Substitutions in a nanobody designed against phosphohistidine phosphatase SixA

Target, bacterial SixA: MTRRLYLLRHAKSSRDDPQLDDHERPLAPRGRKAARATARWIEEHGVRPDLVLCSSAARARATLDRVLPALGGPRVRVEPGLYHASANDLLERVRALPDEAAAVMLIGHNPGLQELARLLAPPGPATFPTGALATLETGVACWSALAAGGATLTALVLPRALRPD

Starting nanobody, numbered sequentially along the chain: QVQLQESGGGLVQAGGSLRLSCAASGSTFRIEVGGWYRQAPGKQREFVAISLTSFTYYAGSVKGRFTISRDNAKNTVYLQMNSLEPEDTAVYYCNVLIGNKDYWGQGTQVTVSA

Folding the sequences together gives this model.
């Protein structure tokens, strides 16, 4: 049985309004465009998680909104604990995932997402820019058995490599 | 051009210690992530230890015996290996992330005799 963990870094955010808290920063126009390209890639390549966990940050939720139509109807949870979660926080959360969800997507932030990918599938991605999507595969019988080195990086999608629209 | 200089390997008796070093030169960027991997004869390369931004992680087989550390002023990653066992015998490779690119050392032999 192959379990899949999809790691999606939120798309590029705007810093145009310096009075907004970081948590509330919206996507930039380039970020909205990149998220659409990622959604097309998701649809074309059949990325179909059973469950999506999304950071509560506005930029993460806006990224989710743009990819969700391509994901094939997953359960969705918005979780404040993913906001700027460390790699260790993320690993603990992944190890607590329901075992009936064989494919799960996390939408979150760096450095936690990149470091989680490098921890689980070392050496992992050297770059993980906004909008990047990594696919990790593991043969563990349950999520609580997932540990450092226990996965393989099978795909890495970088937004700059995707065709616009 | 980034160059890695690995050192510290050699022959040691079981129970002994070695300290591996991996120094990066030729870049103005610091090491962002450092790690150590090893490959025994006839086996696939396996993860040993990784130093992330705020955390370190170890393979279960070396946890408690090995310690990864960094000296940012020297742009160097270390692996302190204590309580060495014959099954630790392998070629050890450092891996470093600098400026969005991974670099690999040429490898250093560690041989642990019974």
């Amino acid at each position: 049985m192959t379990r899949r963990l999809y790691l999606l870094r939120h798309a590029k955010s705007s810093r145009d309004d310096p009075q907004l808290d970081d948590h509330e920063r919206p996507l930039a126009p380039r970020g909205r465009k990149a998220a659409r390209a990622t959604a097309r890639w998701i649809e074309e390549h059949g990325v179909r998680p059973d469950l999506v966990l999304c950071s509560s940050a506005a930029r993460a939720r806006a990224t989710l909104d743009r990819v969700l139509p391509a994901l094939g109807g997953p359960r969705v949870r918005v979780e404040p604990g993913l906001y700027h979660a460390s790699a260790n926080d993320l690993l603990e959360r992944v190890r607590a995932l329901p075992d009936e969800a064989a494919a799960v997507m996390l939408i979150g932030h760096n450095p936690g997402l990149q470091e989680l990918a490098r921890l689980l599938a070392p050496p992992g991605p050297a770059t993980f820019p906004t909008g990047a999507l990594a696919t990790l595969e593991t043969g563990v019988a349950c999520w609580s058995a997932l540990a450092a080195g226990g996965a393989t990086l099978t795909a890495l999608v970088l937004p700059r490599a995707l065709r616009p629209d | 051009q980034v160059q890695l200089q690995e050192s510290g390997g050699g022959l040691v008796q079981a129970g002994g210690s070695l300290r591996l070093s991996c120094a990066a030169s030729g870049s103005t960027f610091r090491i962002e992530v450092g790690g150590w991997y090893r490959q025994a004869p006839g086996k696939q390369r396996e993860f040993v230890a990784i130093s992330l931004t705020s955390f370190t992680y170890y393979a279960g087989s070396v946890k408690g015996r090995f310690t990864i550390s960094r000296d940012n002023a020297k742009n160097t990653v270390y692996l302190q290996m204590n309580s060495l066992e014959p099954e630790d015998t392998a070629v050890y490779y450092c891996n470093v992330l600098i400026g969005n690119k991974d670099y690999w050392g040429q490898g250093t032999q560690v041989t642990v005799s019974a």

All structures and outcomes here are computed, so gains and losses reflect predictions about the interface and not measured affinities.

1. The first mutant changes the binder's Val33 to Lys in CDR1, and predicted affinity decreases. Val33 only grazes target Arg118, and with lysine the nanobody cannot be placed reliably. A long, positive side chain beside an arginine may be repelled or crowded. The starting sequence remains the working design.

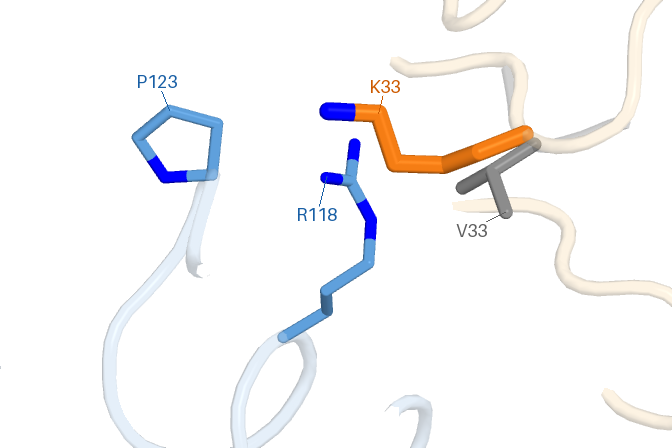
Val33 to Lys, overlaid on the earlier pose near target Arg118 and Pro123, with the old side chain gray, the new one orange and target residues blue. Dashes in these pictures mark polar contacts in a single prediction; the text goes by what most predictions agree on, which may be fewer bonds.

2. Glu32 to Asp in CDR1 and Phe55 to Asp in CDR2 together give a large predicted gain. Binder position 32 has no consistent target contact before or after. Phe55 lies against target Ser86 and Asn88, whereas Asp55 keeps only Asn88, and the binder's Ile50 and Leu52 both pick up target Leu119. A smaller, polar residue may let CDR2 settle closer to that leucine, but neither substitution is tested alone. Both enter the working design.

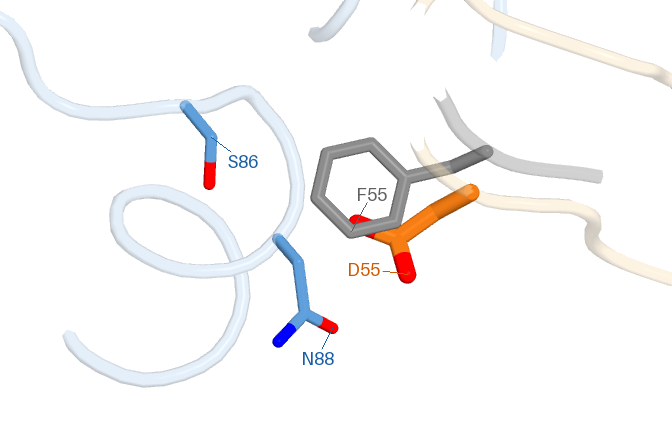
Phe55 to Asp, with target Ser86 and Asn88.

3. With Val33 to Phe and Leu52 to Phe in the binder, predicted affinity decreases sharply. Phe33 reaches target Gln114, Glu115 and Arg118, while Phe52 adds target Arg118 to the leucine's contacts with Glu115 and Leu119. Elsewhere, binder Tyr37 loses target Pro123, binder Ile50 loses target Arg118, and binder Tyr57 loses its hydrogen bond to target Asn88. The rings seem to make their new contacts at the expense of the existing fit, and neither is kept.

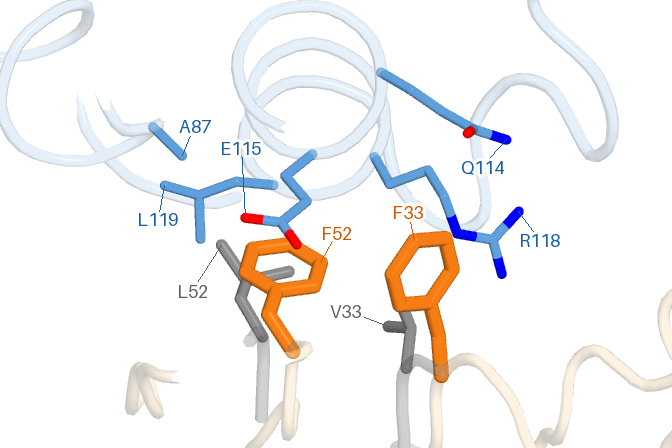
Leu52 to Phe and Val33 to Phe, with target Gln114, Glu115, Arg118 and Leu119.

4. Changing Leu52 to Ile in CDR2 brings a large predicted loss. Leucine rests against Glu115 and Leu119 on a target helix, while the mutant has no dependable binding arrangement. The two side chains are equal in size and both hydrophobic, so shape is the likely issue: isoleucine branches closer to the backbone. Leu52 stays.

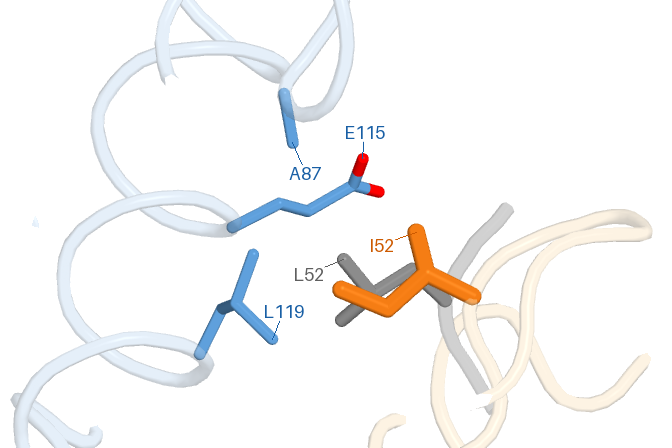
Leu52 to Ile, beside target Ala87, Glu115 and Leu119.

5. This mutant pairs Leu52 to Phe with Thr53 to Ser in CDR2, and predicted affinity decreases. Thr53 hydrogen-bonds to target Glu115 through both backbone and side chain, but Ser53 hardly reaches it despite retaining a hydroxyl. Phe52 again adds target Arg118, while binder Ile50 loses target Arg118 and Leu119, and binder Tyr37 loses target Pro123. Either the ring or the missing hydrogen bonds could be responsible, and the pair is dropped.

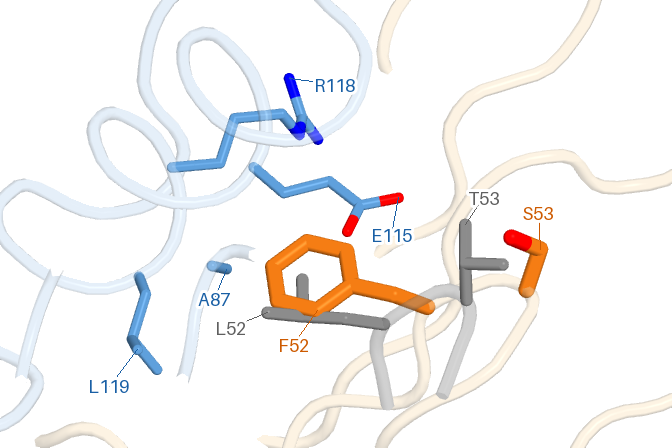
Leu52 to Phe and Thr53 to Ser, with target Glu115, Arg118 and Leu119.

6. Taking the binder's Leu52 to Trp decreases predicted affinity substantially. No trustworthy model of the complex emerges. The indole is probably too bulky for the space that leucine fills against target Glu115 and Leu119, and the working design is unchanged.

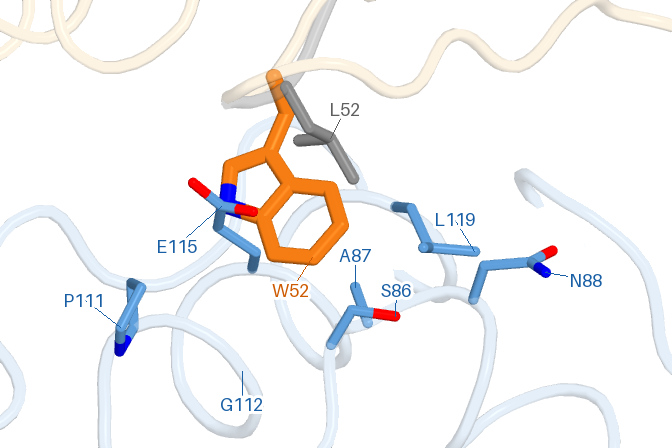
Leu52 to Trp, overlaid on the earlier pose among target residues including Ala87, Asn88, Glu115 and Leu119.

7. Lys101 to Phe in CDR3 gives a predicted loss. Both side chains only brush target Ala126, so the contacts do not explain the difference. The lysine is retained.

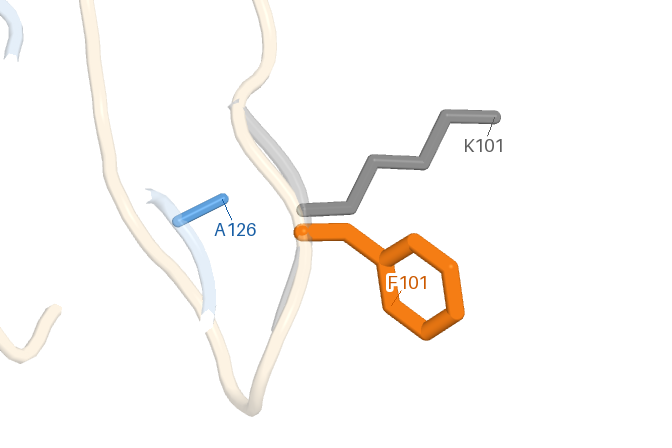
Lys101 to Phe, near target Ala126.

8. Shortening Leu97 to Ala in CDR3 produces a large predicted loss. Leu97 sits against target Arg118 and Ala126, and without it the binder's placement becomes uncertain. A methyl group presumably cannot fill the space between those residues, so leucine stays.

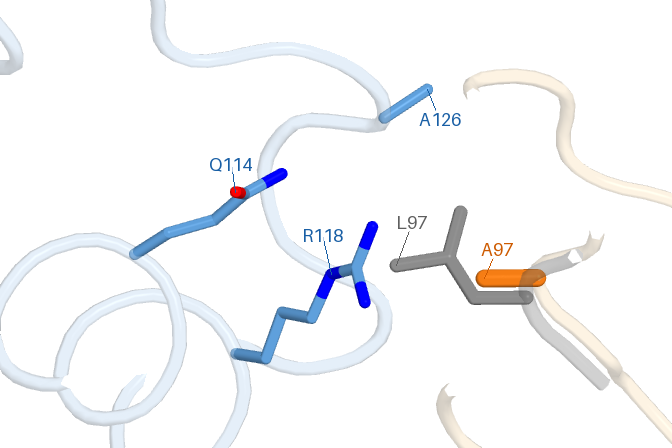
Leu97 to Ala, with target Gln114, Arg118 and Ala126.

9. For Asn100 to Ile in CDR3, predicted affinity decreases steeply. Asparagine lies against target Thr127, whereas isoleucine makes only glancing contact with target Ala126 and Thr127. A compact polar amide may suit this target loop better than a branched hydrocarbon does. The substitution is not carried forward.

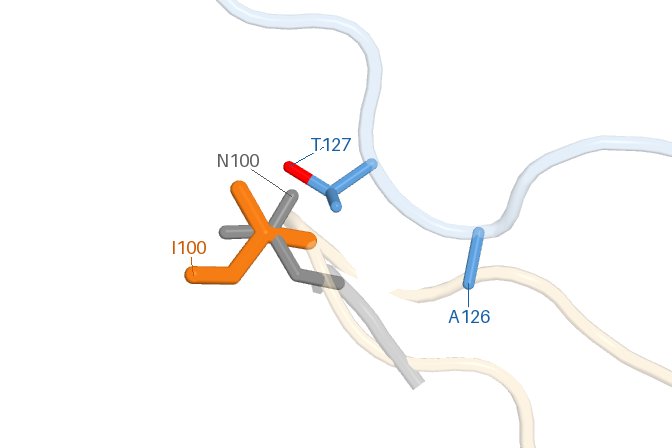
Asn100 to Ile, beside target Ala126 and Thr127.

10. The binder's Leu97 to Met substitution results in a large predicted loss. Methionine is hydrophobic and close to leucine in volume, yet the mutant finds no reliable position on the target. Taken with the alanine result, this suggests that the spot by target Arg118 and Ala126 favors leucine's branched shape as well as its size. Leu97 is kept.

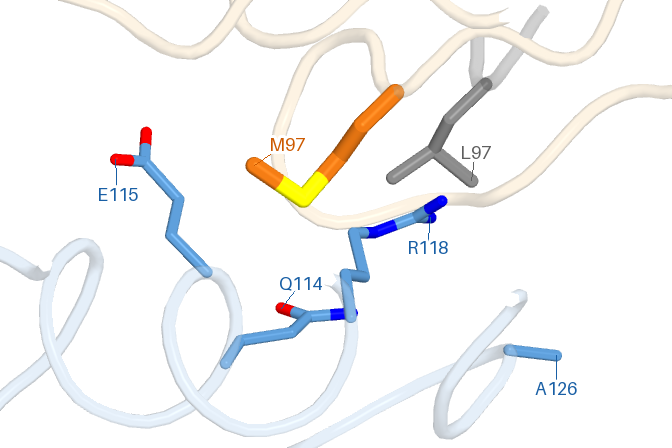
Leu97 to Met, with target Gln114, Glu115, Arg118 and Ala126.

11. Combining Val33 to Phe with Leu97 to Gly in the binder greatly decreases predicted affinity. The modelled complex is too uncertain to read contacts from. Glycine removes the side chain that meets target Arg118 and Ala126 and may loosen CDR3, and a ring at position 33 does not rescue the mutant. Their separate effects are unknown, and both are discarded.

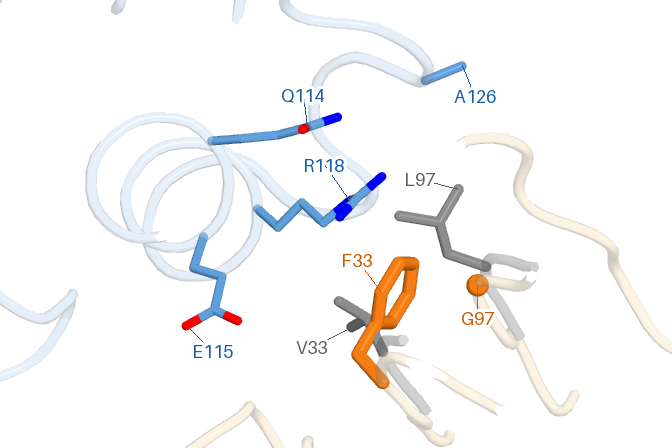
Leu97 to Gly and Val33 to Phe, with target Gln114, Glu115, Arg118 and Ala126.

12. Asn100 to Phe in CDR3 leads to a large predicted loss. The working design contacts target Thr127 here, but the mutant has no well-defined placement. Both hydrophobic replacements fare poorly, which points to a preference for asparagine's polarity, size or backbone geometry. Asn100 remains.

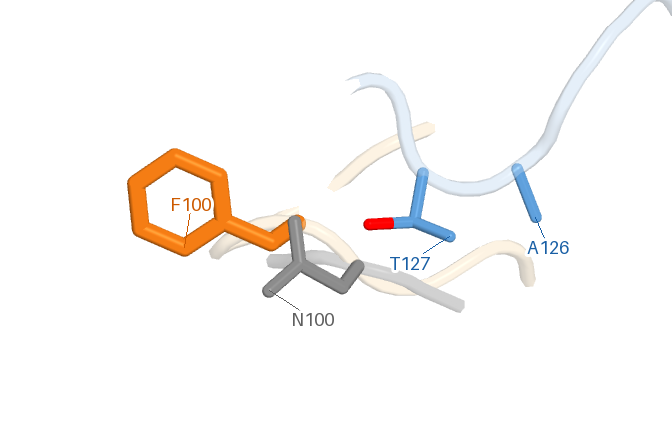
Asn100 to Phe, near target Ala126 and Thr127.

13. When the binder carries Val33 to Thr and Leu52 to Tyr, predicted affinity decreases markedly. No credible complex is obtained. Threonine is close to valine in shape, so the likelier cause is tyrosine crowding target Glu115 and Leu119, in line with the other rings tried there. This mutant cannot separate the two, and neither is adopted.

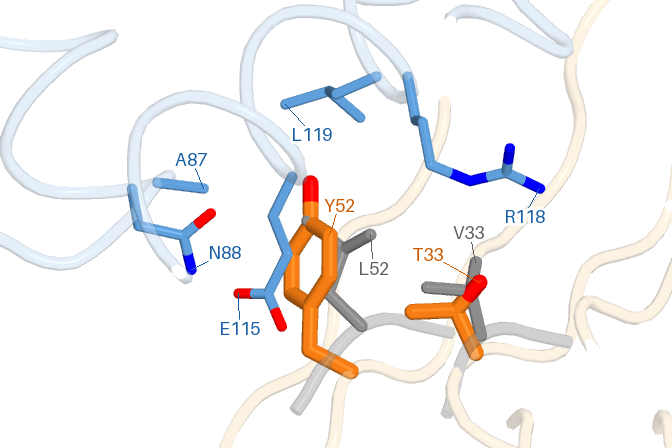
Leu52 to Tyr and Val33 to Thr, with target Asn88, Glu115, Arg118 and Leu119.

14. Ile50 to Tyr in CDR2 plus Asn95 to Arg in CDR3 amounts to a large predicted loss. In the working design, Ile50 rests on target Arg118 and Leu119, and Asn95 hydrogen-bonds to the same arginine. The mutant cannot be positioned with any certainty. Added bulk, a positive charge next to target Arg118, or both could explain this, and the original residues stay.

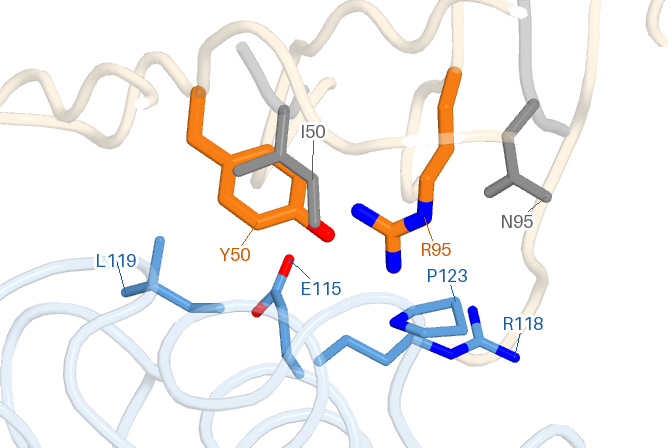
Ile50 to Tyr and Asn95 to Arg, with target Glu115, Arg118, Leu119 and Pro123.

15. With Ser54 to Lys in CDR2, predicted affinity increases. Neither residue makes a persistent contact with the target, so the contacts offer no explanation, though an effect on loop shape or overall charge is possible. Lys54 joins Asp32 and Asp55 in the working design.

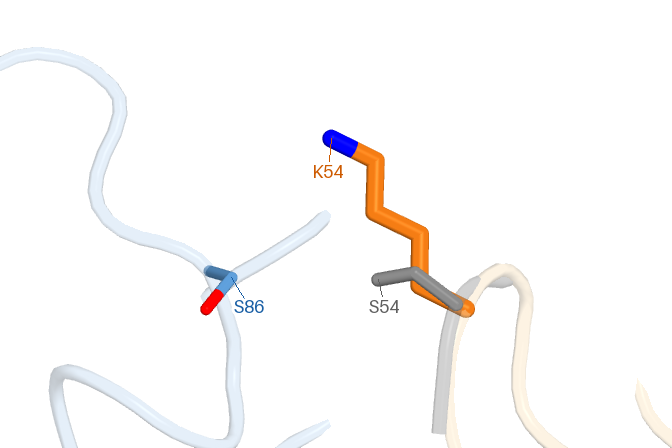
Ser54 to Lys, near target Ser86.

16. Changing the binder's Leu52 to Gln causes a large predicted loss. The nanobody is modelled in a different pose, with Gln52 touching target Val78 and hydrogen-bonding to its backbone, in place of leucine's contacts with target Glu115 and Leu119. A polar amide probably cannot supply the hydrophobic contact that helps hold the original arrangement. The working design keeps leucine.

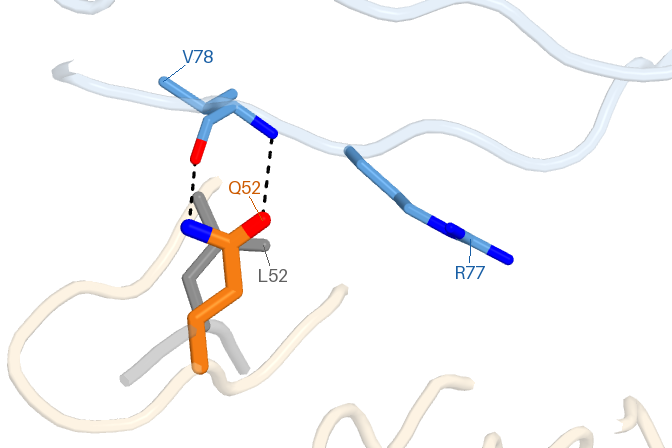
Leu52 to Gln, with the earlier binder overlaid on the new pose beside target Arg77 and Val78.

17. Tyr57 to Phe in CDR2 yields a predicted gain. Tyrosine hydrogen-bonds to target Asn88 and lies against target Leu91, Leu119 and Ala148. Phenylalanine gives up the hydrogen bond but touches all four, and binder Asp55 renews its contact with target Asn88. The ring appears to be what matters in this largely nonpolar patch, where a hydroxyl may not repay the cost of shedding water. Phe57 is carried forward.

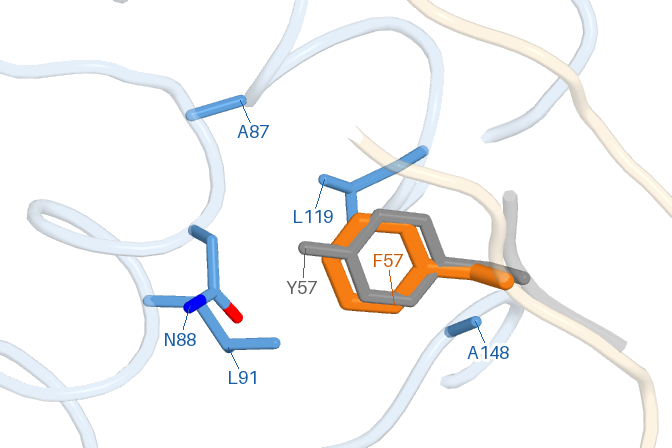
Tyr57 to Phe, with target Asn88, Leu91, Leu119 and Ala148.

The best design overall carries Glu32 to Asp, Ser54 to Lys, Phe55 to Asp and Tyr57 to Phe. It shows a large predicted gain over the start, and its interface is modelled with confidence.

Final sequence: QVQLQESGGGLVQAGGSLRLSCAASGSTFRIDVGGWYRQAPGKQREFVAISLTKDTFYAGSVKGRFTISRDNAKNTVYLQMNSLEPEDTAVYYCNVLIGNKDYWGQGTQVTVSA

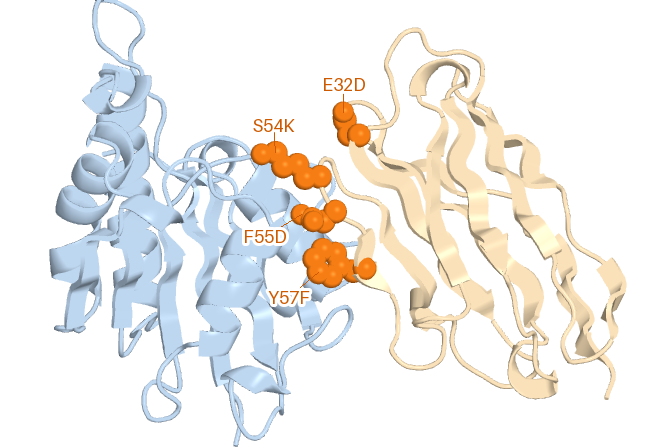
The whole final complex, with the target pale blue, the binder pale orange and the side chains that differ from the start as orange spheres.

The predictions favor a binder that fits aliphatic side chains around the target helix bearing Glu115, Arg118 and Leu119. Binder Ile50, Leu52 and Leu97 do this, and every mutant that replaces either leucine shows a predicted loss, even when the substitution is conservative. The helix's charged residues also have polar partners: binder Thr53 hydrogen-bonds to target Glu115, while target Arg118 forms a hydrogen bond with binder Asn95 and a salt bridge with binder Asp102.

Around that core, the predictions favor phenylalanine over tyrosine at binder position 57, against target Leu91, Leu119 and Ala148, and asparagine at position 100, against target Thr127. Aspartate at binder position 55, by target Asn88, is favored at least in combination with Asp32. The framework aromatics Tyr37, Phe47 and Trp104 cover target Pro122, Pro123 and Ala148, although no mutant tests them.

The changes to avoid, by these predictions, are rings or a polar residue at binder position 52, a shorter or unbranched side chain at 97, and hydrophobic residues at 100. Extra bulk or positive charge near target Arg118 also looks unfavorable, even where a larger side chain makes new contacts of its own.